# Designing a minibinder against a Labrenzia DUF6455 protein

An arginine projects from a helix in this binding site, offering a charged tip to polar partners and a hydrocarbon stem to nonpolar ones. It belongs to the target, a DUF6455 domain-containing protein from Labrenzia sp. 011.

Target sequence: MERLNERAQLMGRMIETIGAMKQDRSSAQTDLALRSAAIRCIRCTHTETCRKWLEEHPEGAEKALPECPNASLFNSWIDD

Starting minibinder, 73 residues: QKKKKKKKKDTLKDLFEDIIEEFKSVFKELKRVVDRLRAQGASREEIEAAAKEIAKQNPNFTVEEVLALLELL

Predicted structure:
């Protein structure tokens, strides 16, 4: 349970830090994408880099950490 | 008016939290089965087969999702 909680926290903080938002998508499409993102985060080998990056960006960032397996997805959710 | 924008941000986070609670629920079931099988001396292949069966019995989850959770055990 602790390892699952850690991965969920990191993913949630990443979404918040870059301002990823549900804009034009239905709840079903967003649900599927978030479930896939959770799996990528569970399997991720960059968790220490991720945690440090989030600590370095308390004001936010324009894009996700490049090493994040969800960078492409989360960046597509950022408003232009 | 202003508060409506703030609520939309919270909605995405709320959806994420709901998804995580679903994952936690299946994870508890998976852990019970895996712990029992390991105590019985089950092979890796038998444990993976049991995880796939859990996925079949939980239609909201794919085999890939359950196997990813197994990696945490």
């Amino acid at each position: 349970m602790e390892r699952l909680n850690e991965r969920a926290q990191l993913m949630g903080r990443m979404i918040e830090t870059i301002g990823a938002m549900k804009q034009d998508r239905s709840s079903a499409q967003t649900d599927l994408a978030l479930r896939s993102a959770a799996i990528r985060c569970i399997r991720c080998t960059h968790t220490e880099t991720c945690r440090k990056w989030l600590e370095e960006h308390p004001e936010g960032a324009e894009k996700a950490l490049p090493e994040c397996p969800n960078a492409s997805l989360f960046n597509s959710w950022i408003d232009d | 008016q202003k508060k409506k924008k703030k609520k939309k941000k919270d909605t995405l986070k709320d959806l994420f939290e709901d998804i995580i609670e679903e994952f936690k629920s299946v994870f508890k079931e998976l852990k019970r089965v895996v712990d029992r099988l390991r105590a019985q001396g089950a092979s890796r292949e038998e444990i993976e087969a049991a995880a796939k069966e859990i996925a079949k019995q939980n239609p909201n989850f794919t085999v890939e999702e359950v196997l990813a959770l197994l990696e945490l055990l």

All structures here are computed, and the binding effects estimated from them have not been tested experimentally. Each trial makes replacements in the reference, the best binder design so far.

Trial 1. K13R, I20M and L69M bring a predicted gain. In binder helix 1, Arg13 keeps the lysine's salt bridge to target Glu16, while Met20 reaches target Leu4 as well as Ala8. In helix 3, Met69 only grazes target Leu4, where leucine had packed. The longer reach of Met20 may help, but no replacement can be credited alone. All three enter the reference.

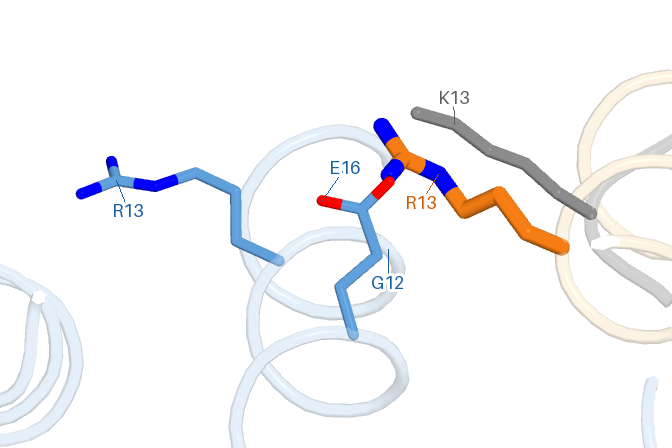
K13R beside target Gly12, Arg13 and Glu16, with the old side chain gray, the new one orange and target residues blue. In every panel, a dashed line is a polar contact in that particular model; a bond that most other predictions lack is treated as absent in the text.

Trial 2. With T11I, L12D and L72I, predicted binding is weaker. Binder Leu12 had nestled against target Ala20, Leu34 and Trp77; aspartate leaves them to pair with target Arg25. Binder Ile11 has no steady partner, and Ile72 loses its packing against target Arg3 and Leu4. A salt bridge seems poor compensation for lost hydrophobic contact, and the reference stands.

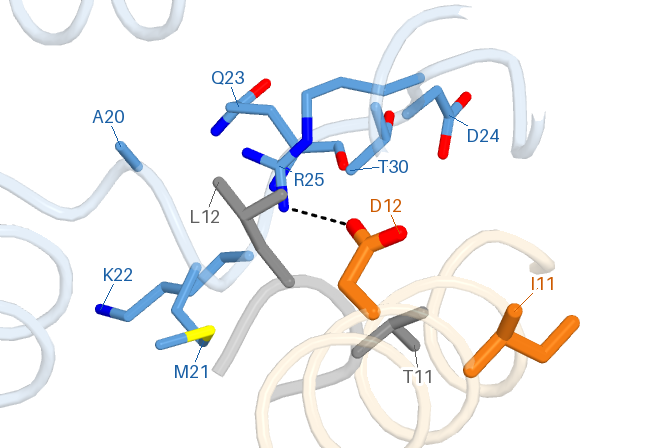
L12D and T11I near target Ala20, Met21, Asp24 and Arg25.

Trial 3. E64N and L72K are expected to hurt. In binder helix 3, Asn64 gives up a salt bridge to target Arg43. Lys72 still meets target Ile42, but leaves target Leu4 and brings a positive charge near target Arg7. Repulsion and lost packing are plausible causes. Neither replacement is kept.

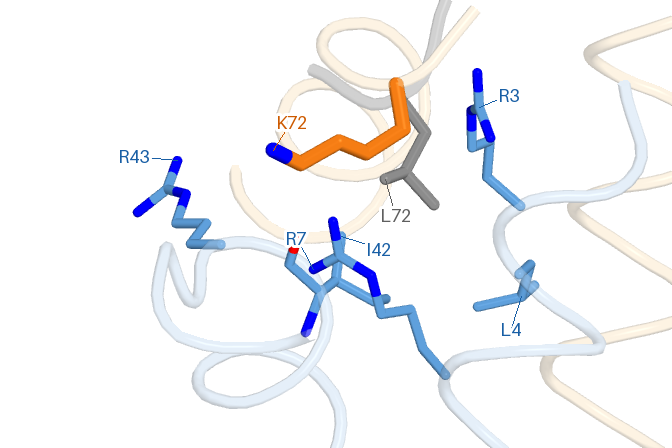
L72K among target Arg3, Leu4, Arg7, Ile42 and Arg43.

Trial 4. After K4A and E65D, the modelled interface improves. Binder loop position 4 has no steady contact either way. The shorter Asp65 stays against target Ile39 but loses the salt bridge to target Arg35. Meanwhile, binder Phe16, Met20 and Phe23 gain contact with target Ile15, Ala38 and Ile39, respectively, suggesting that helix 1 seats more snugly. Both replacements carry forward.

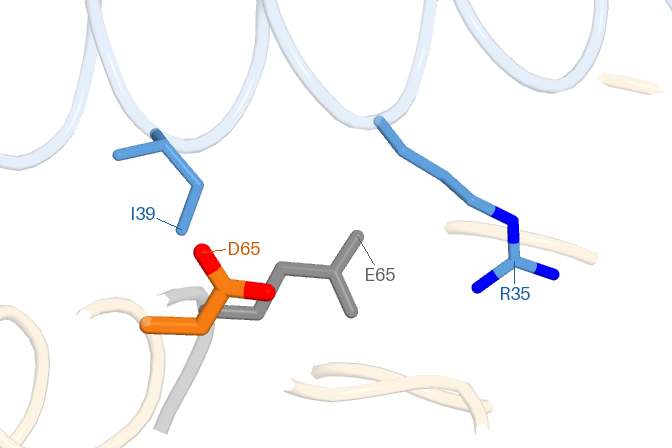
E65D beside target Arg35 and Ile39.

Trial 5. I19L and L73H produce a large predicted loss. In binder helix 1, Leu19 retains target Leu34 and Arg35 but loses Asp31, while the terminal His73 merely brushes target Arg3. The recent contacts with target Ile15 and Ala38 also disappear, so isoleucine's branching may matter for seating the helix. The reference is unchanged.

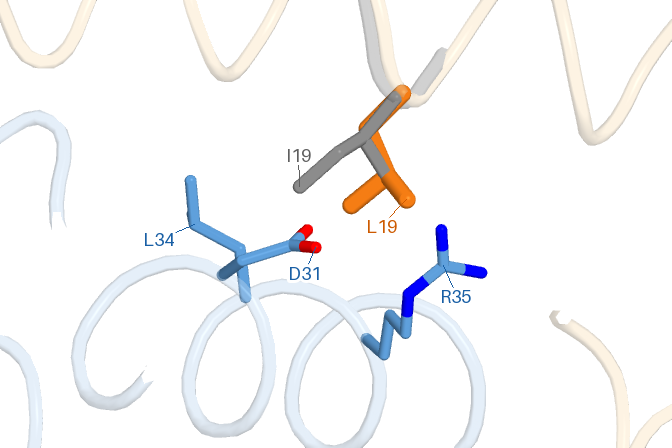
I19L against target Asp31, Leu34 and Arg35.

Trial 6. K2L and K6L leave predicted binding about the same. Both lie in the binder's N-terminal loop, where neither lysine nor leucine holds a steady target contact, which probably explains the indifference. They are not adopted.

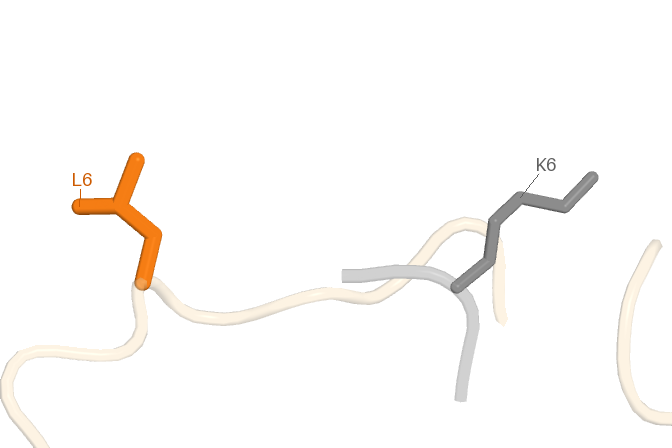
K6L, with the old binder laid onto the new pose and no target residue close enough to draw.

Trial 7. R13H, L15I and E22Y are predicted to be severely damaging. In the reference, binder Arg13 and Glu22 form salt bridges with target Glu16 and Arg35, and binder Leu15 rests on target Thr30, Asp31 and Leu34. The variant cannot be placed reliably on the target, so there are no new contacts to explain the loss. It is set aside.

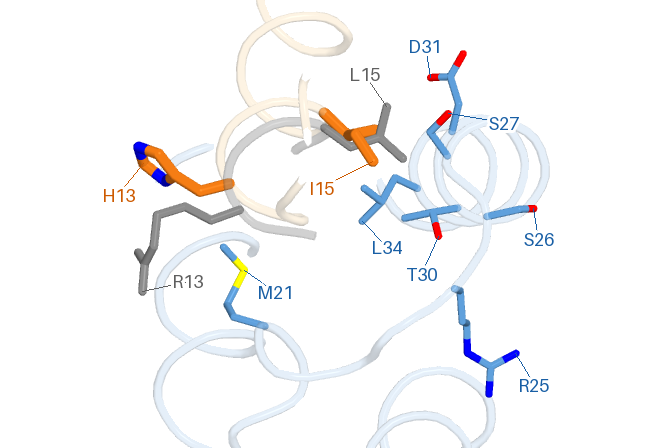
L15I and R13H with target Met21, Arg25, Thr30, Asp31 and Leu34.

Trial 8. With K24V and K31Q, the modelled interface deteriorates. In binder helix 1, Val24 touches target Leu4 and Asn5 as lysine did, and Gln31 adds a hydrogen bond to the backbone of target Met1. These contacts do not explain the decline. Both lysines stay.

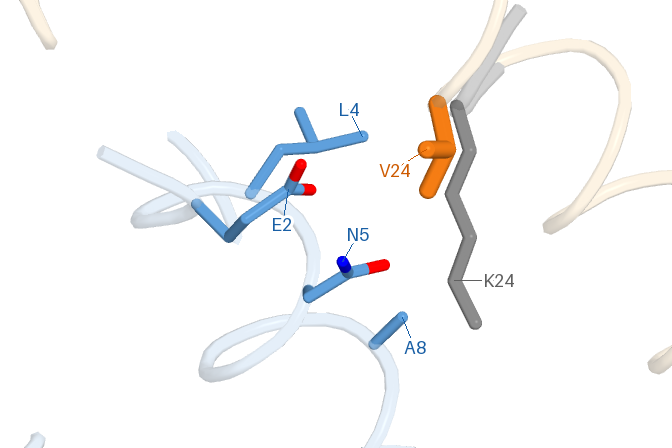
K24V near target Glu2, Leu4, Asn5 and Ala8.

Trial 9. R13I and E64Q give a predicted loss. Binder Ile13 lies against target Ile15 and Glu16, but lacks arginine's salt bridge to Glu16 and its backbone hydrogen bond with target Met21. Binder position 64 loses only a faint contact with target Arg43, making position 13 the likelier cause. The reference holds.

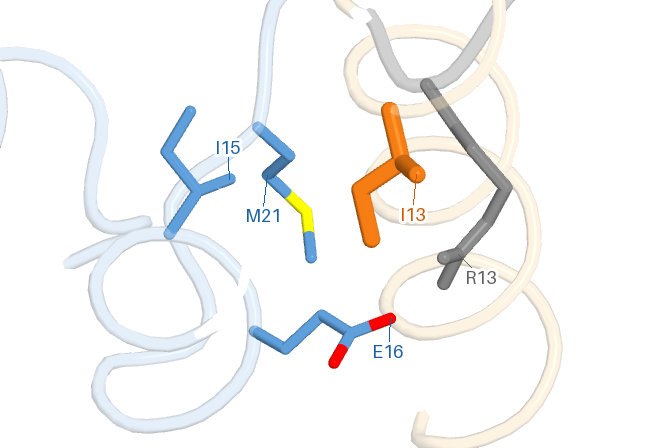
R13I beside target Ile15, Glu16 and Met21.

Trial 10. I19E and K24I make predicted binding much weaker. Binder Glu19 forms a salt bridge with target Arg35, but binder Glu22 loses its own, and the new carboxylate sits near target Asp31. Binder Ile24 scarcely reaches target Leu4 and Asn5. Placing like charges together at a packed position is probably costly. Neither replacement is retained.

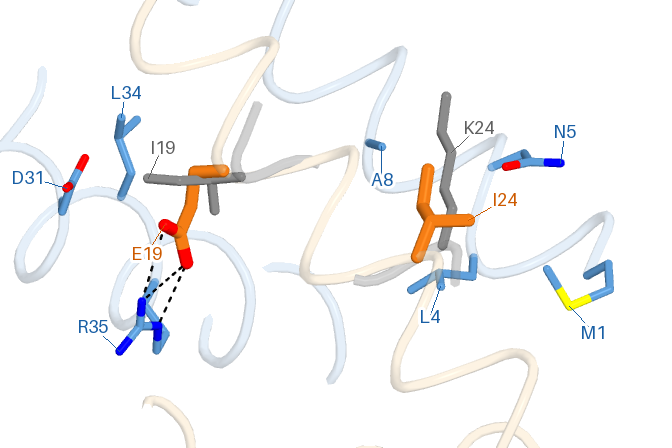
I19E and K24I with target Leu4, Asn5, Asp31, Leu34 and Arg35.

Trial 11. D10H and E22Q are predicted to be advantageous. In the binder's loop, Asp10 had a backbone hydrogen bond with target Ser26; His10 both bonds to and rests against that serine, and pairs backbones with target Arg25. Binder Gln22 holds target Arg35 by a hydrogen bond instead of a salt bridge. A closer fit between the loops may contribute, although the replacements are not tested separately. Both join the reference.

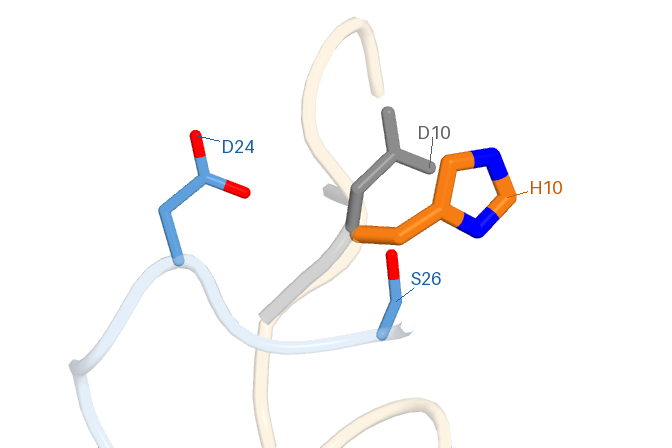
D10H near target Asp24 and Ser26.

Trial 12. L12V and L15R are predicted to be tolerated, with little net change. The binder's smaller Val12 keeps target Met21 and Trp77 but loses Ala20 and Leu34. Binder Arg15 also leaves target Leu34, while forming a salt bridge with target Asp31 that may offset the lost packing. The reference keeps both leucines.

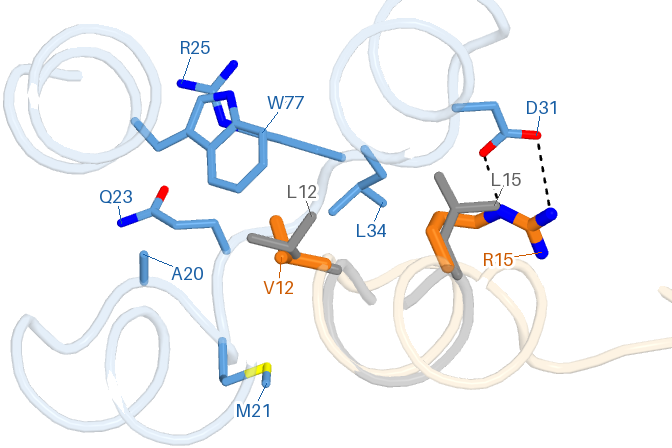
L12V and L15R among target Ala20, Met21, Asp31, Leu34 and Trp77.

Trial 13. Q22S and L73P are expected to hurt considerably. Binder Ser22 loses the hydrogen bond to target Arg35, presumably because it is too short. Pro73 gains contact with target Arg3, but binder Leu72 loses its backbone hydrogen bond there, and binder Glu71 its salt bridge to target Arg43. Proline may distort the end of helix 3. Both replacements are dropped.

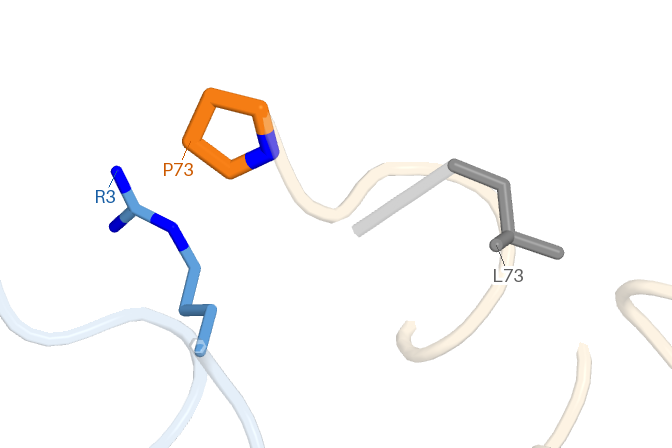
L73P beside target Arg3, with the old binder laid onto the new pose.

Trial 14. Under R13T and F27Q, the modelled interface deteriorates sharply. Binder Thr13 loses the bridge to target Glu16 and only skims target Met21, while nearby backbone bonds to target Arg25 disappear. Binder Gln27 still meets target Leu4, but a polar amide probably suits that leucine less than an aromatic ring does. The reference stays.

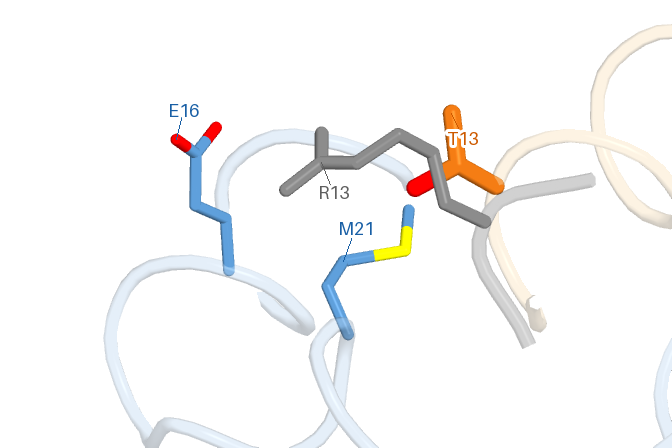
R13T near target Glu16 and Met21.

Trial 15. R13A and L73A lead to a predicted loss. Binder Ala13 preserves the packing and backbone bond with target Met21 but cannot pair with target Glu16. Binder position 73 has no steady contact either way. This points toward the missing charge, though contacts with target Leu34 and Arg43 also lapse elsewhere. Neither alanine is kept.

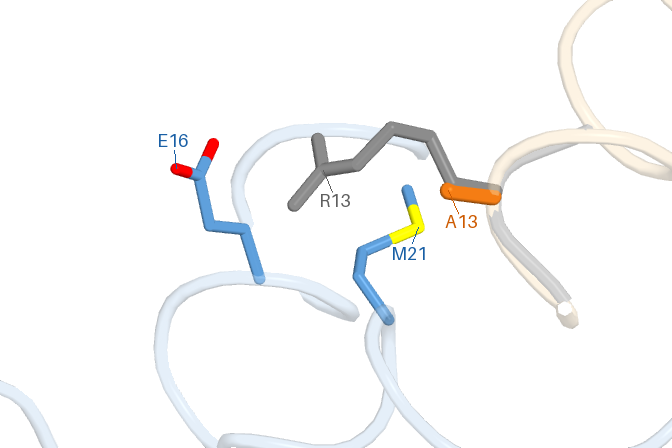
R13A near target Glu16 and Met21.

Trial 16. With F23K and D65E, predicted binding is far weaker. Binder Phe23 had covered target Arg35, Ala38, Ile39 and Ile42, whereas lysine makes only glancing contacts. Binder Glu65 restores its salt bridge to target Arg35, apparently too little to make up for losing the ring from this largely nonpolar patch. The reference is retained.

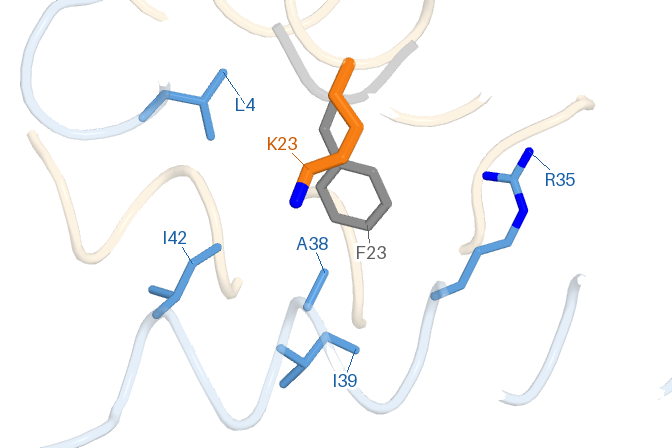
F23K among target Leu4, Arg35, Ala38, Ile39 and Ile42.

Trial 17. H10T and K31H are predicted to be roughly neutral. Binder Thr10 keeps the backbone pairing with target Arg25 but loses target Ser26, while binder His31 adds a hydrogen bond to the backbone of target Met1. These effects may cancel, and the replacements are not taken up.

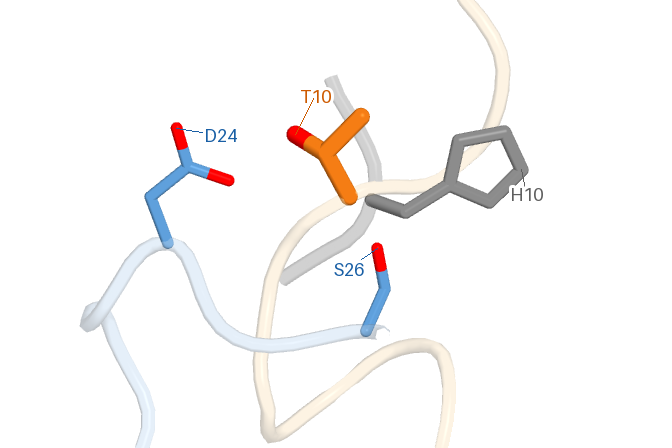
H10T near target Asp24 and Ser26.

The best design overall comes from trial 11 and carries K4A, D10H, K13R, I20M, E22Q, E65D and L69M. Its interface is confidently modelled, and its predicted binding is far stronger than that of the starting design.

Final sequence: QKKAKKKKKHTLRDLFEDIMEQFKSVFKELKRVVDRLRAQGASREEIEAAAKEIAKQNPNFTVEDVLAMLELL

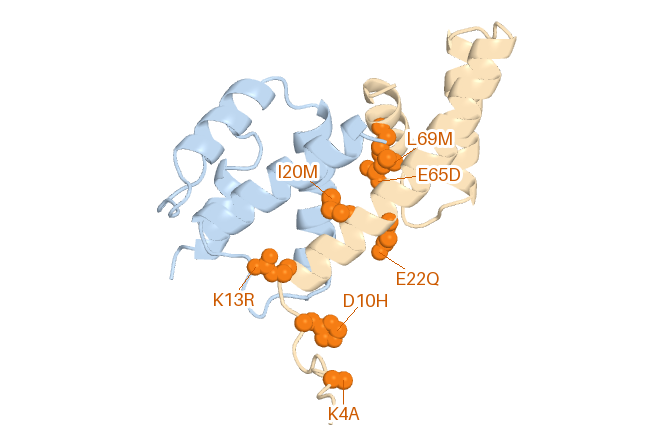
The final complex, with the target pale blue, the binder pale orange and side chains that differ from the start as orange spheres.

The predictions favor a binder with a continuous hydrophobic face on helix 1. Leu12 and Phe16 cover the region around target Met21 and Leu34, branched Ile19 lies along target Asp31, Leu34 and Arg35, and aromatic Phe23 covers target Ala38, Ile39 and Ile42. Binder Met20 and Phe27 extend this face to target Ala8 and Leu4, supported by Leu72 from helix 3.

Around that core, they favor polar side chains long enough to reach their partners: binder Arg13 for target Glu16, Gln22 for target Arg35 and Glu71 for target Arg43. Backbone pairing around binder His10 holds the target's loop. The changes to avoid, inferred from combined replacements, are charges at binder positions 12, 19, 23 and 72, leucine at 19, and uncharged residues at 13. An added salt bridge is not expected to help when it costs hydrophobic packing.